# Tuning a minibinder against a MoaF-related protein

The target is a MoaF-related domain-containing protein from Gammaproteobacteria.

Target sequence: MKYLGKMVEYSYEVGEAYSIKFSQNHCTWLCTQGNMKGATGDELYSATEVASNVLFVSWLEGNGEVVSLVLNFDEMRIYCSYVEPAQGRHQWEGTISYWGPIK

Starting minibinder: MSEILERFLEAAEREIDSDVSEAELAALFGEKVEEAERSGASIDEEELEVNQERGARIYEKHTPRHPRKARIRGRALLRLQSILYRRAQQ

The two are predicted to dock like this:
Amino acid sequence: MKYLGKMVEYSYEVGEAYSIKFSQNHCTWLCTQGNMKGATGDELYSATEVASNVLFVSWLEGNGEVVSLVLNFDEMRIYCSYVEPAQGRHQWEGTISYWGPIK
Amino acid sequence: MSEILERFLEAAEREIDSDVSEAELAALFGEKVEEAERSGASIDEEELEVNQERGARIYEKHTPRHPRKARIRGRALLRLQSILYRRAQQ
């Protein structure tokens, strides 16, 4: 699956929304809605196509948070697990609203 | 609005001086999330939206001087809201 030069937009059921732009070495995420609207980061990431049209993405943030995402482009669903050093593990899911060229 | 969420937002709106470490801040707001877990409180979708707009303003206010601390507060607020909102969905 070709993901380089593309972006995803999605929202979690708890209301926060994000975009991710994929480049060769880093992805850039942006919080587009919710408590941290305007927050952004640039992360060294790994991505693996684990099934047709299903991408598993992960990265480590500078504050020690570990983010793992499953992007199912057939169902247009996202599943997220992240670990905060002080708060533990959290799991959310949501809906993908856009997958394609960087807008 | 839930009293627990209001108390969180009031604490989050306070300026946090430079003497509070990131770890101390995370522990402070972590205790508020635990209080929410122990409570019977819930919020509906409309309350969630209003409070996330308020959270966004708090984040914007604090980020210029304390970007990592603002993020710690924002993550904790999301977690607290998630607990209260999921409870309403059950």
């Amino acid at each position: 699956m070709k993901y380089l030069g593309k972006m995803v937009e999605y929202s979690y059921e708890v209301g926060e929304a994000y975009s991710i732009k994929f480049s060769q070495n880093h992805c850039t995420w942006l919080c587009t809605q919710g408590n941290m609207k305007g927050a952004t980061g640039d992360e060294l990431y790994s991505a693996t196509e684990v099934a047709s049209n299903v991408l598993f993405v992960s990265w480590l943030e500078g504050n020690g948070e570990v983010v793992s995402l499953v992007l199912n482009f057939d169902e247009m669903r996202i599943y997220c697990s992240y670990v905060e050093p002080a708060q533990g593990r959290h799991q959310w899911e949501g809906t993908i609203s856009y997958w394609g060229p960087i807008k | 609005m839930s009293e627990i969420l209001e108390r969180f937002l009031e604490a989050a709106e306070r300026e946090i001086d430079s003497d509070v470490s990131e770890a101390e801040l995370a522990a402070l707001f972590g205790e508020k999330v635990e209080e929410a877990e122990r409570s019977g409180a819930s919020i509906d979708e409309e309350e969630l939206e209003v409070n996330q707009e308020r959270g966004a303003r708090i984040y914007e206010k604090h980020t210029p001087r304390h970007p990592r601390k603002a993020r710690i507060r924002g993550r904790a607020l999301l977690r607290l809201q998630s607990i209260l909102y999921r409870r309403a969905q059950q």

All structures and binding effects here are predicted by computation, not measured in a lab.

## Round 1: A26P, Q52F, Y59F, R71K

Together, A26P, Q52F, Y59F and R71K are predicted to weaken binding, so the starting design remains the baseline. On binder helix 3, F52 touches more of the target but cannot make glutamine's hydrogen bond to the target's V14 backbone, while F59 leaves target M36 and A39 for N35. These losses may outweigh K71's added salt bridge to target E65, though no change is tested alone.

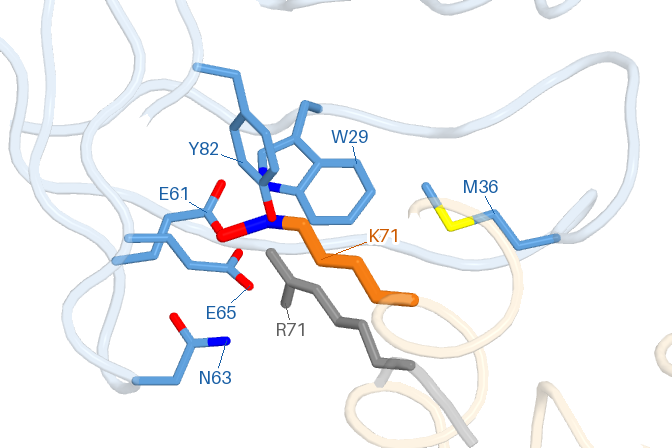
R71K beside target W29, M36, E61 and E65, with the old side chain gray, the new one orange and target residues blue. Each close-up shows one of several predicted models, with close polar atoms joined by dashes; the text goes by what most predictions agree on, which may be fewer bonds.

## Round 2: Q52L, Y59V, R71H, S82V

Predicted affinity is much lower with Q52L, Y59V, R71H and S82V. The variant has no reliable bound arrangement, so any explanation rests on the old contacts. Leucine cannot reproduce Q52's hydrogen bond, and a mostly neutral histidine is a poor substitute for R71 opposite target E61.

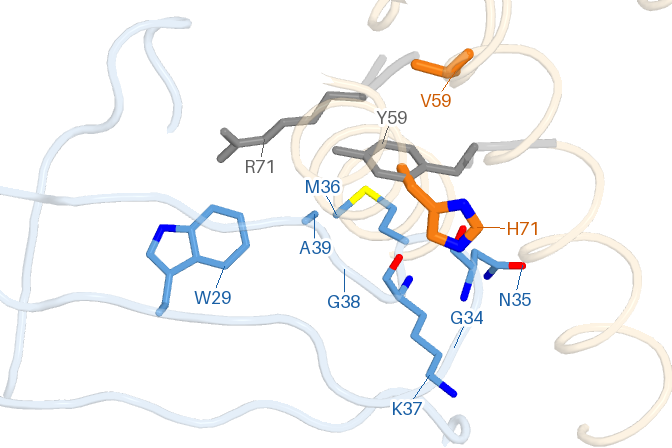
R71H and Y59V overlaid on the baseline pose, near target W29, M36 and A39.

## Round 3: S82T

S82T, on helix 4, is predicted to strengthen binding and enters the baseline. Serine only grazes target V14 and W92, whereas threonine hydrogen-bonds to W92 and rests against it. Keeping the hydroxyl while adding a methyl probably improves the fit to that ring. Contacts elsewhere shift both ways: binder Q52 gains a hydrogen bond to target N35, for example, while binder Q81 loses its own.

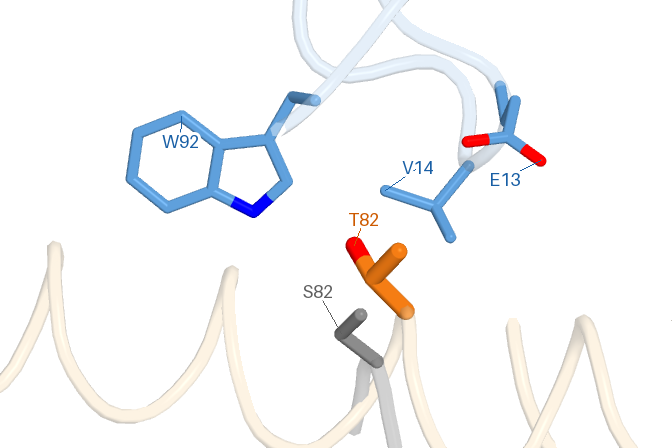
S82T beside target E13, V14 and W92.

## Round 4: R86Y

With R86Y, predicted affinity decreases sharply. This helix 4 arginine forms a salt bridge with target E13 and a hydrogen bond to the target's Q91 backbone. The variant cannot be placed with confidence, plausibly because a rigid, neutral ring supplies neither arginine's charge nor its flexible reach.

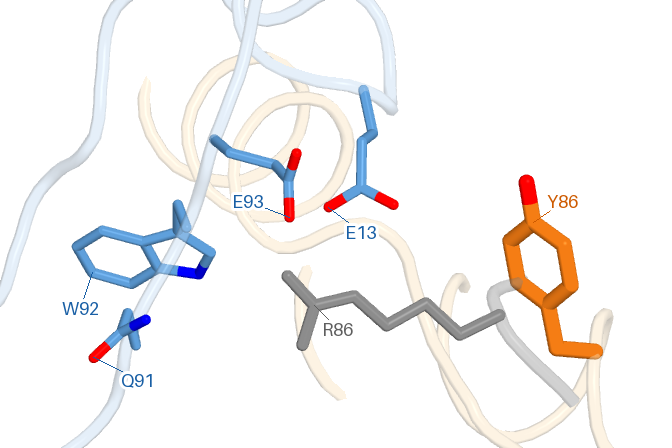
R86Y overlaid on the baseline pose, near target E13 and Q91.

## Round 5: R71E, R73M, T82S

R71E, R73M and T82S are predicted to weaken binding greatly. Binder position 71 trades its salt bridge for a negative charge close to target E61 and E65, which likely repel it. M73 also loses arginine's hydrogen bond to target N35, and S82 gives up threonine's bond to target W92, so the blame may be shared.

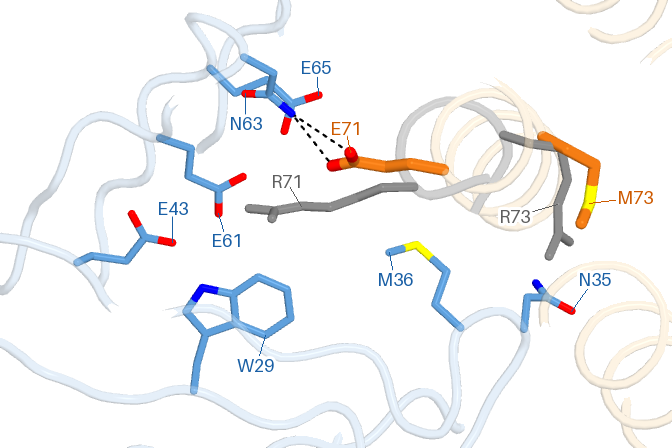
R71E and R73M with target N35, M36, E61 and E65.

## Round 6: A26V, A27I, G30E, L48N

Combining A26V, A27I, G30E and L48N leaves predicted affinity far lower. No dependable complex emerges. In the baseline, the small helix 2 residues lie by target A86 and Q87, where extra bulk may crowd the interface. L48N also puts a polar group where leucine makes hydrophobic contact with target V14.

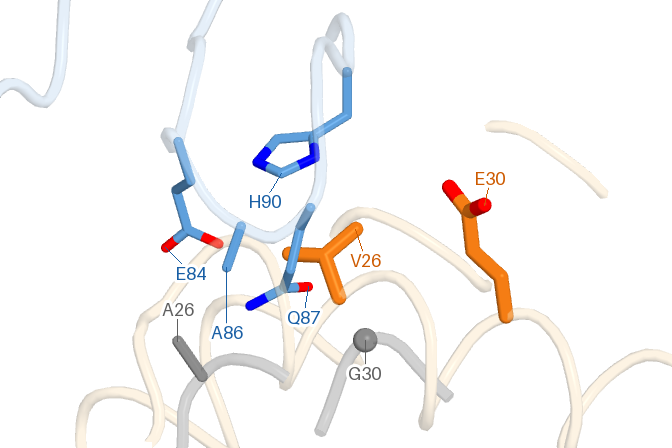
A26V and G30E overlaid on the baseline pose, near target A86 and Q87.

## Round 7: A56N, R71K, L78M

Predicted affinity increases with A56N, R71K and L78M, and all are carried forward. On helix 3, N56 keeps the main-chain hydrogen bond to target N35, and its amide adds bonds to the backbone of target N35 and K37. K71 leaves target W29 but pairs with E65 as well as E61. M78 sits against target Y12, E16 and W92, as leucine does. The added polar contacts are a plausible explanation, but the gain belongs to the set.

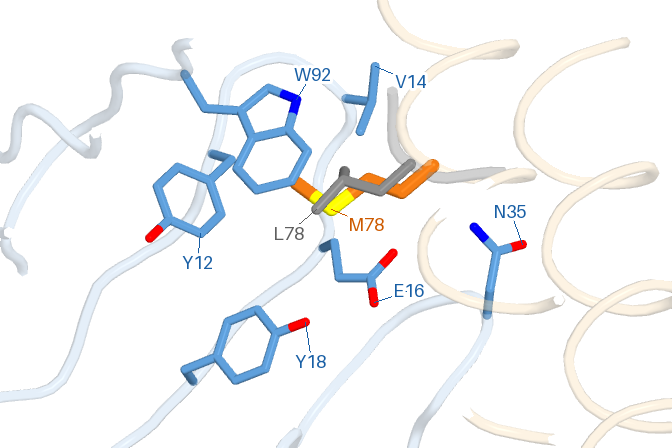
L78M among target Y12, V14, E16 and W92.

## Round 8: A88G

A88G is predicted to weaken binding. Neither residue makes lasting contact with the target, and small shifts elsewhere don't clearly explain the result. Glycine may loosen the end of helix 4, since it favors helices less than alanine does.

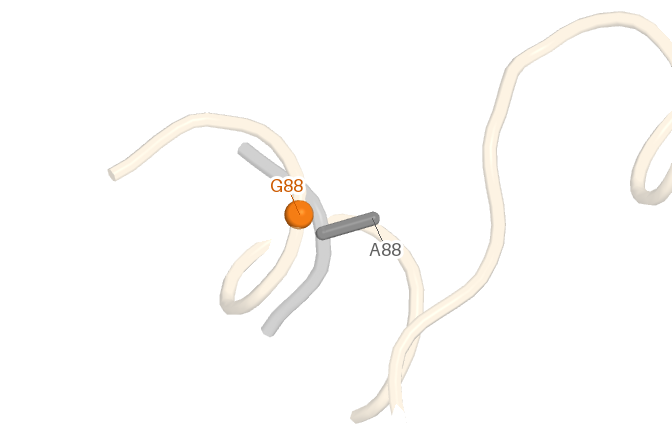
A88G, with no target residue near enough to draw.

## Round 9: R75H

Predicted affinity is lower with R75H. On helix 4, histidine still lies against target M36 and Y82, but the salt bridge to target E61 disappears. This suggests that filling the space is not enough, and that the position also needs a positive charge with reach.

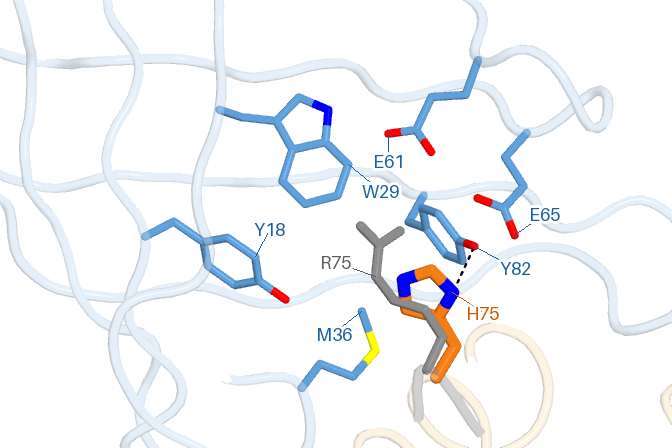
R75H beside target M36, E61, E65 and Y82.

## Round 10: L48K, Y59F, K71M, M78F

L48K, Y59F, K71M and M78F bring a large decrease in predicted affinity. With no trustworthy pose, the causes are guesses. M71 cannot form lysine's salt bridges to target E61 and E65, K48 puts a charge by hydrophobic target V14, and F78 may be too rigid to fit beside target Y12 and W92.

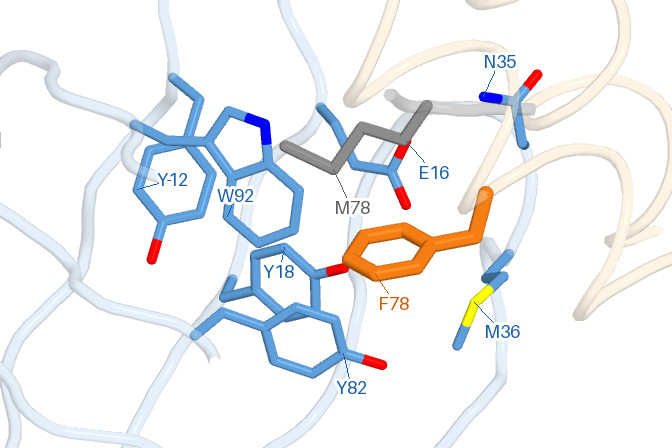
M78F overlaid on the baseline pose, near target Y12, E16 and W92.

## Round 11: F8Y, E34R, E45R, A76L

F8Y, E34R, E45R and A76L are predicted to strengthen binding, and this variant becomes the baseline. None of the old residues engages the target steadily. Now R34 on helix 2 hydrogen-bonds to target Q87, R45 on helix 3 bonds to the backbone of target E13 and V14, and L76 on helix 4 leans on target E84. Y8 on helix 1 stays out of contact. The wider interface probably helps, as may replacing glutamates with arginines near an acidic surface.

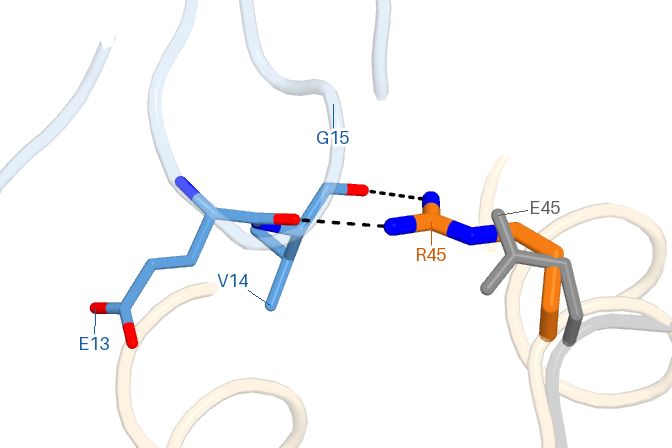
E45R beside target E13, V14 and G15.

## Round 12: G30R, E60F, I72L, L76K

Predicted affinity decreases steeply with G30R, E60F, I72L and L76K. The binder's placement becomes uncertain. Its G30, E60 and I72 only brush the target in the baseline, so their contacts explain little. Arginine may not fit where glycine sits, and lysine may disturb L76's contact with target E84 despite the complementary charge.

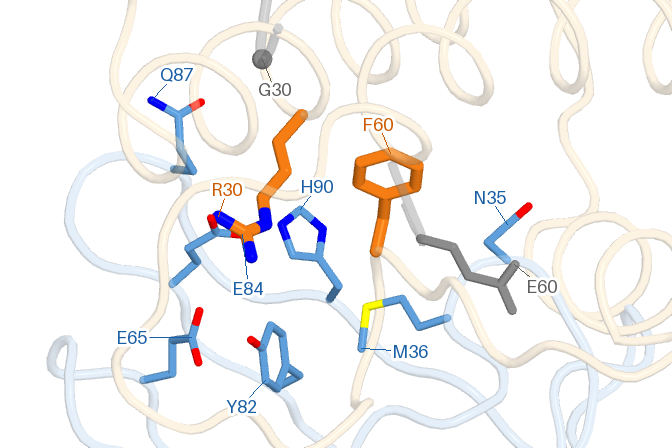
E60F and G30R overlaid on the baseline pose, with target N35, M36, E84 and Q87.

## Round 13: R34G, N56L, R79H

R34G, N56L and R79H are predicted to weaken binding substantially. G34 loses the hydrogen bond to target Q87, and L56 touches the target's N35–K37 loop without bonding to it. H79 gains a hydrogen bond to target H90 but gives up the salt bridge to target E84 and the bond to the Q87 backbone. Lost polar contacts are the likely common thread.

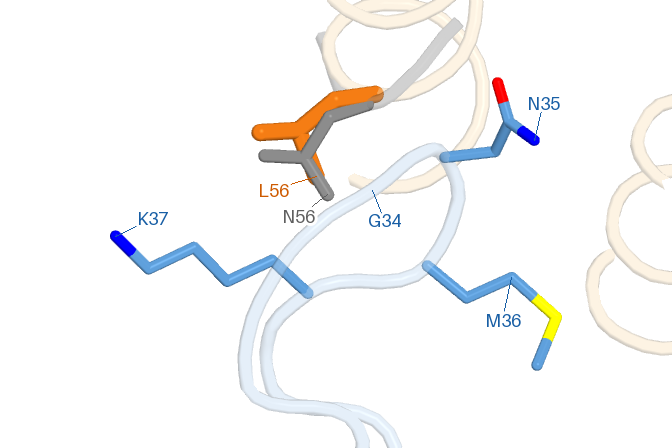
N56L against target G34, N35, M36 and K37.

## Round 14: R86I

With R86I, predicted affinity is lower. Isoleucine still touches target E13, but cannot form the salt bridge or bond to the target's Q91 backbone. Binder R45 also loses its bonds to the backbone of target E13 and V14, so the cost may spread beyond the changed position.

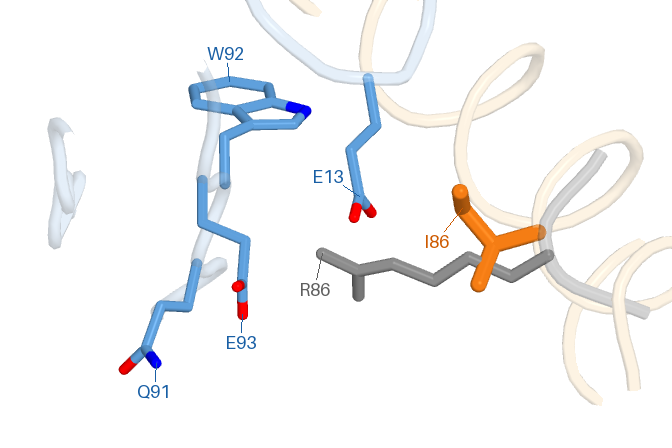
R86I near target E13, Q91 and W92.

## Round 15: E22A, R45K, R68H, R79M

E22A, R45K, R68H and R79M together decrease predicted affinity. K45 keeps the charge but not arginine's bonds to the backbone of target E13 and V14, hinting that the guanidinium group matters. M79 nestles against target Y82, H90 and W92 while losing the polar links to target E84 and Q87. That packing and H68's new hydrogen bond to target N63 apparently don't compensate.

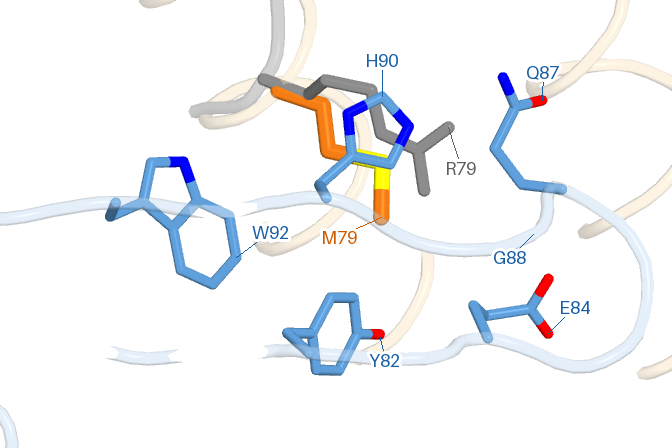
R79M among target Y82, E84, Q87, H90 and W92.

## Round 16: R86L

R86L is predicted to weaken binding. Leucine scarcely reaches target E13, and both the salt bridge and the bond to target Q91 are gone. Aromatic and aliphatic replacements alike fall short here, which points to arginine's charge and hydrogen bonding as the useful features.

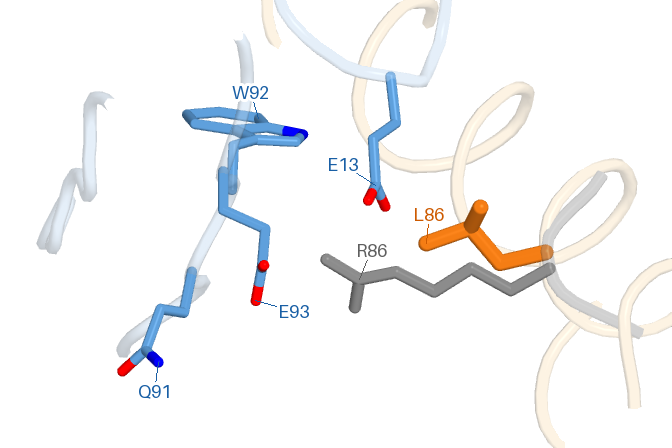
R86L near target E13, Q91 and E93.

## Round 17: N51Y, Q52R, N56R

Predicted affinity is far lower with N51Y, Q52R and N56R, all on helix 3. Y51 finds no stable partner, while R52 preserves the bond to the target's V14 backbone. R56 lies along target N35 and K37 without asparagine's hydrogen bonds. As in round 13, losing that grip on the loop is a plausible contributor, though it is not isolated.

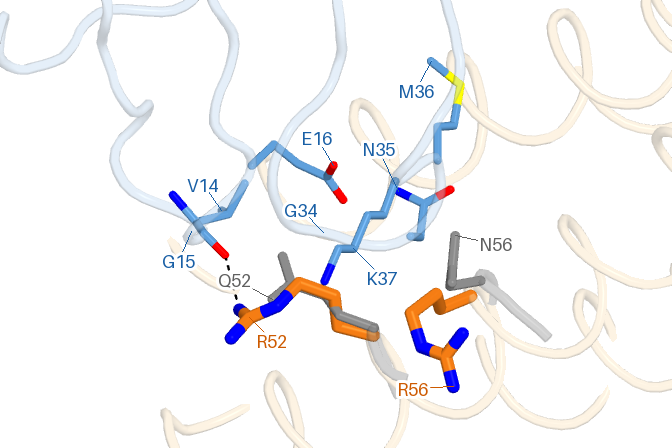
Q52R and N56R with target V14, G34, N35 and K37.

## The best design and what the target favors

The round 11 design is best overall, with much higher predicted affinity than the start. It carries F8Y, E34R, E45R, A56N, R71K, A76L, L78M and S82T.

Its sequence: MSEILERYLEAAEREIDSDVSEAELAALFGEKVREAERSGASIDREELEVNQERGNRIYEKHTPRHPRKAKIRGRLLMRLQTILYRRAQQ

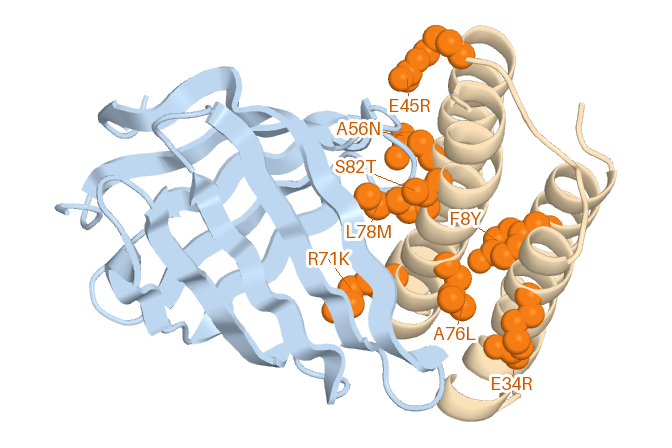
The whole complex, with the target pale blue, the binder pale orange and side chains that differ from the start as orange spheres.

The predictions favor long, positive side chains along binder helix 4, facing the target's glutamates: K71 with E61 and E65, R75 with E61, R79 with E84, and R86 with E13. Single changes support this at positions 75 and 86, while the evidence at 71 and 79 comes from combinations. Between these charges, position 82 does better with threonine than serine against target W92, and a flexible hydrophobic residue at 78 fits beside target Y12 and W92.

On helix 3, the favored design hydrogen-bonds to the target's backbone through R45, Q52 and N56, while L48 covers target V14 and Y59 covers target M36 and A39. Binder R34 and L76 extend the interface toward target Q87 and E84. These preferences all rest on grouped changes.

The predictions argue most directly against histidine at binder position 75, hydrophobic or aromatic residues at 86, and glycine at 88. More tentatively, they disfavor a neutral or acidic residue at 71, bulk at 26, 27 and 30, and trading hydrogen bonds for packing alone at 52, 56 or 79.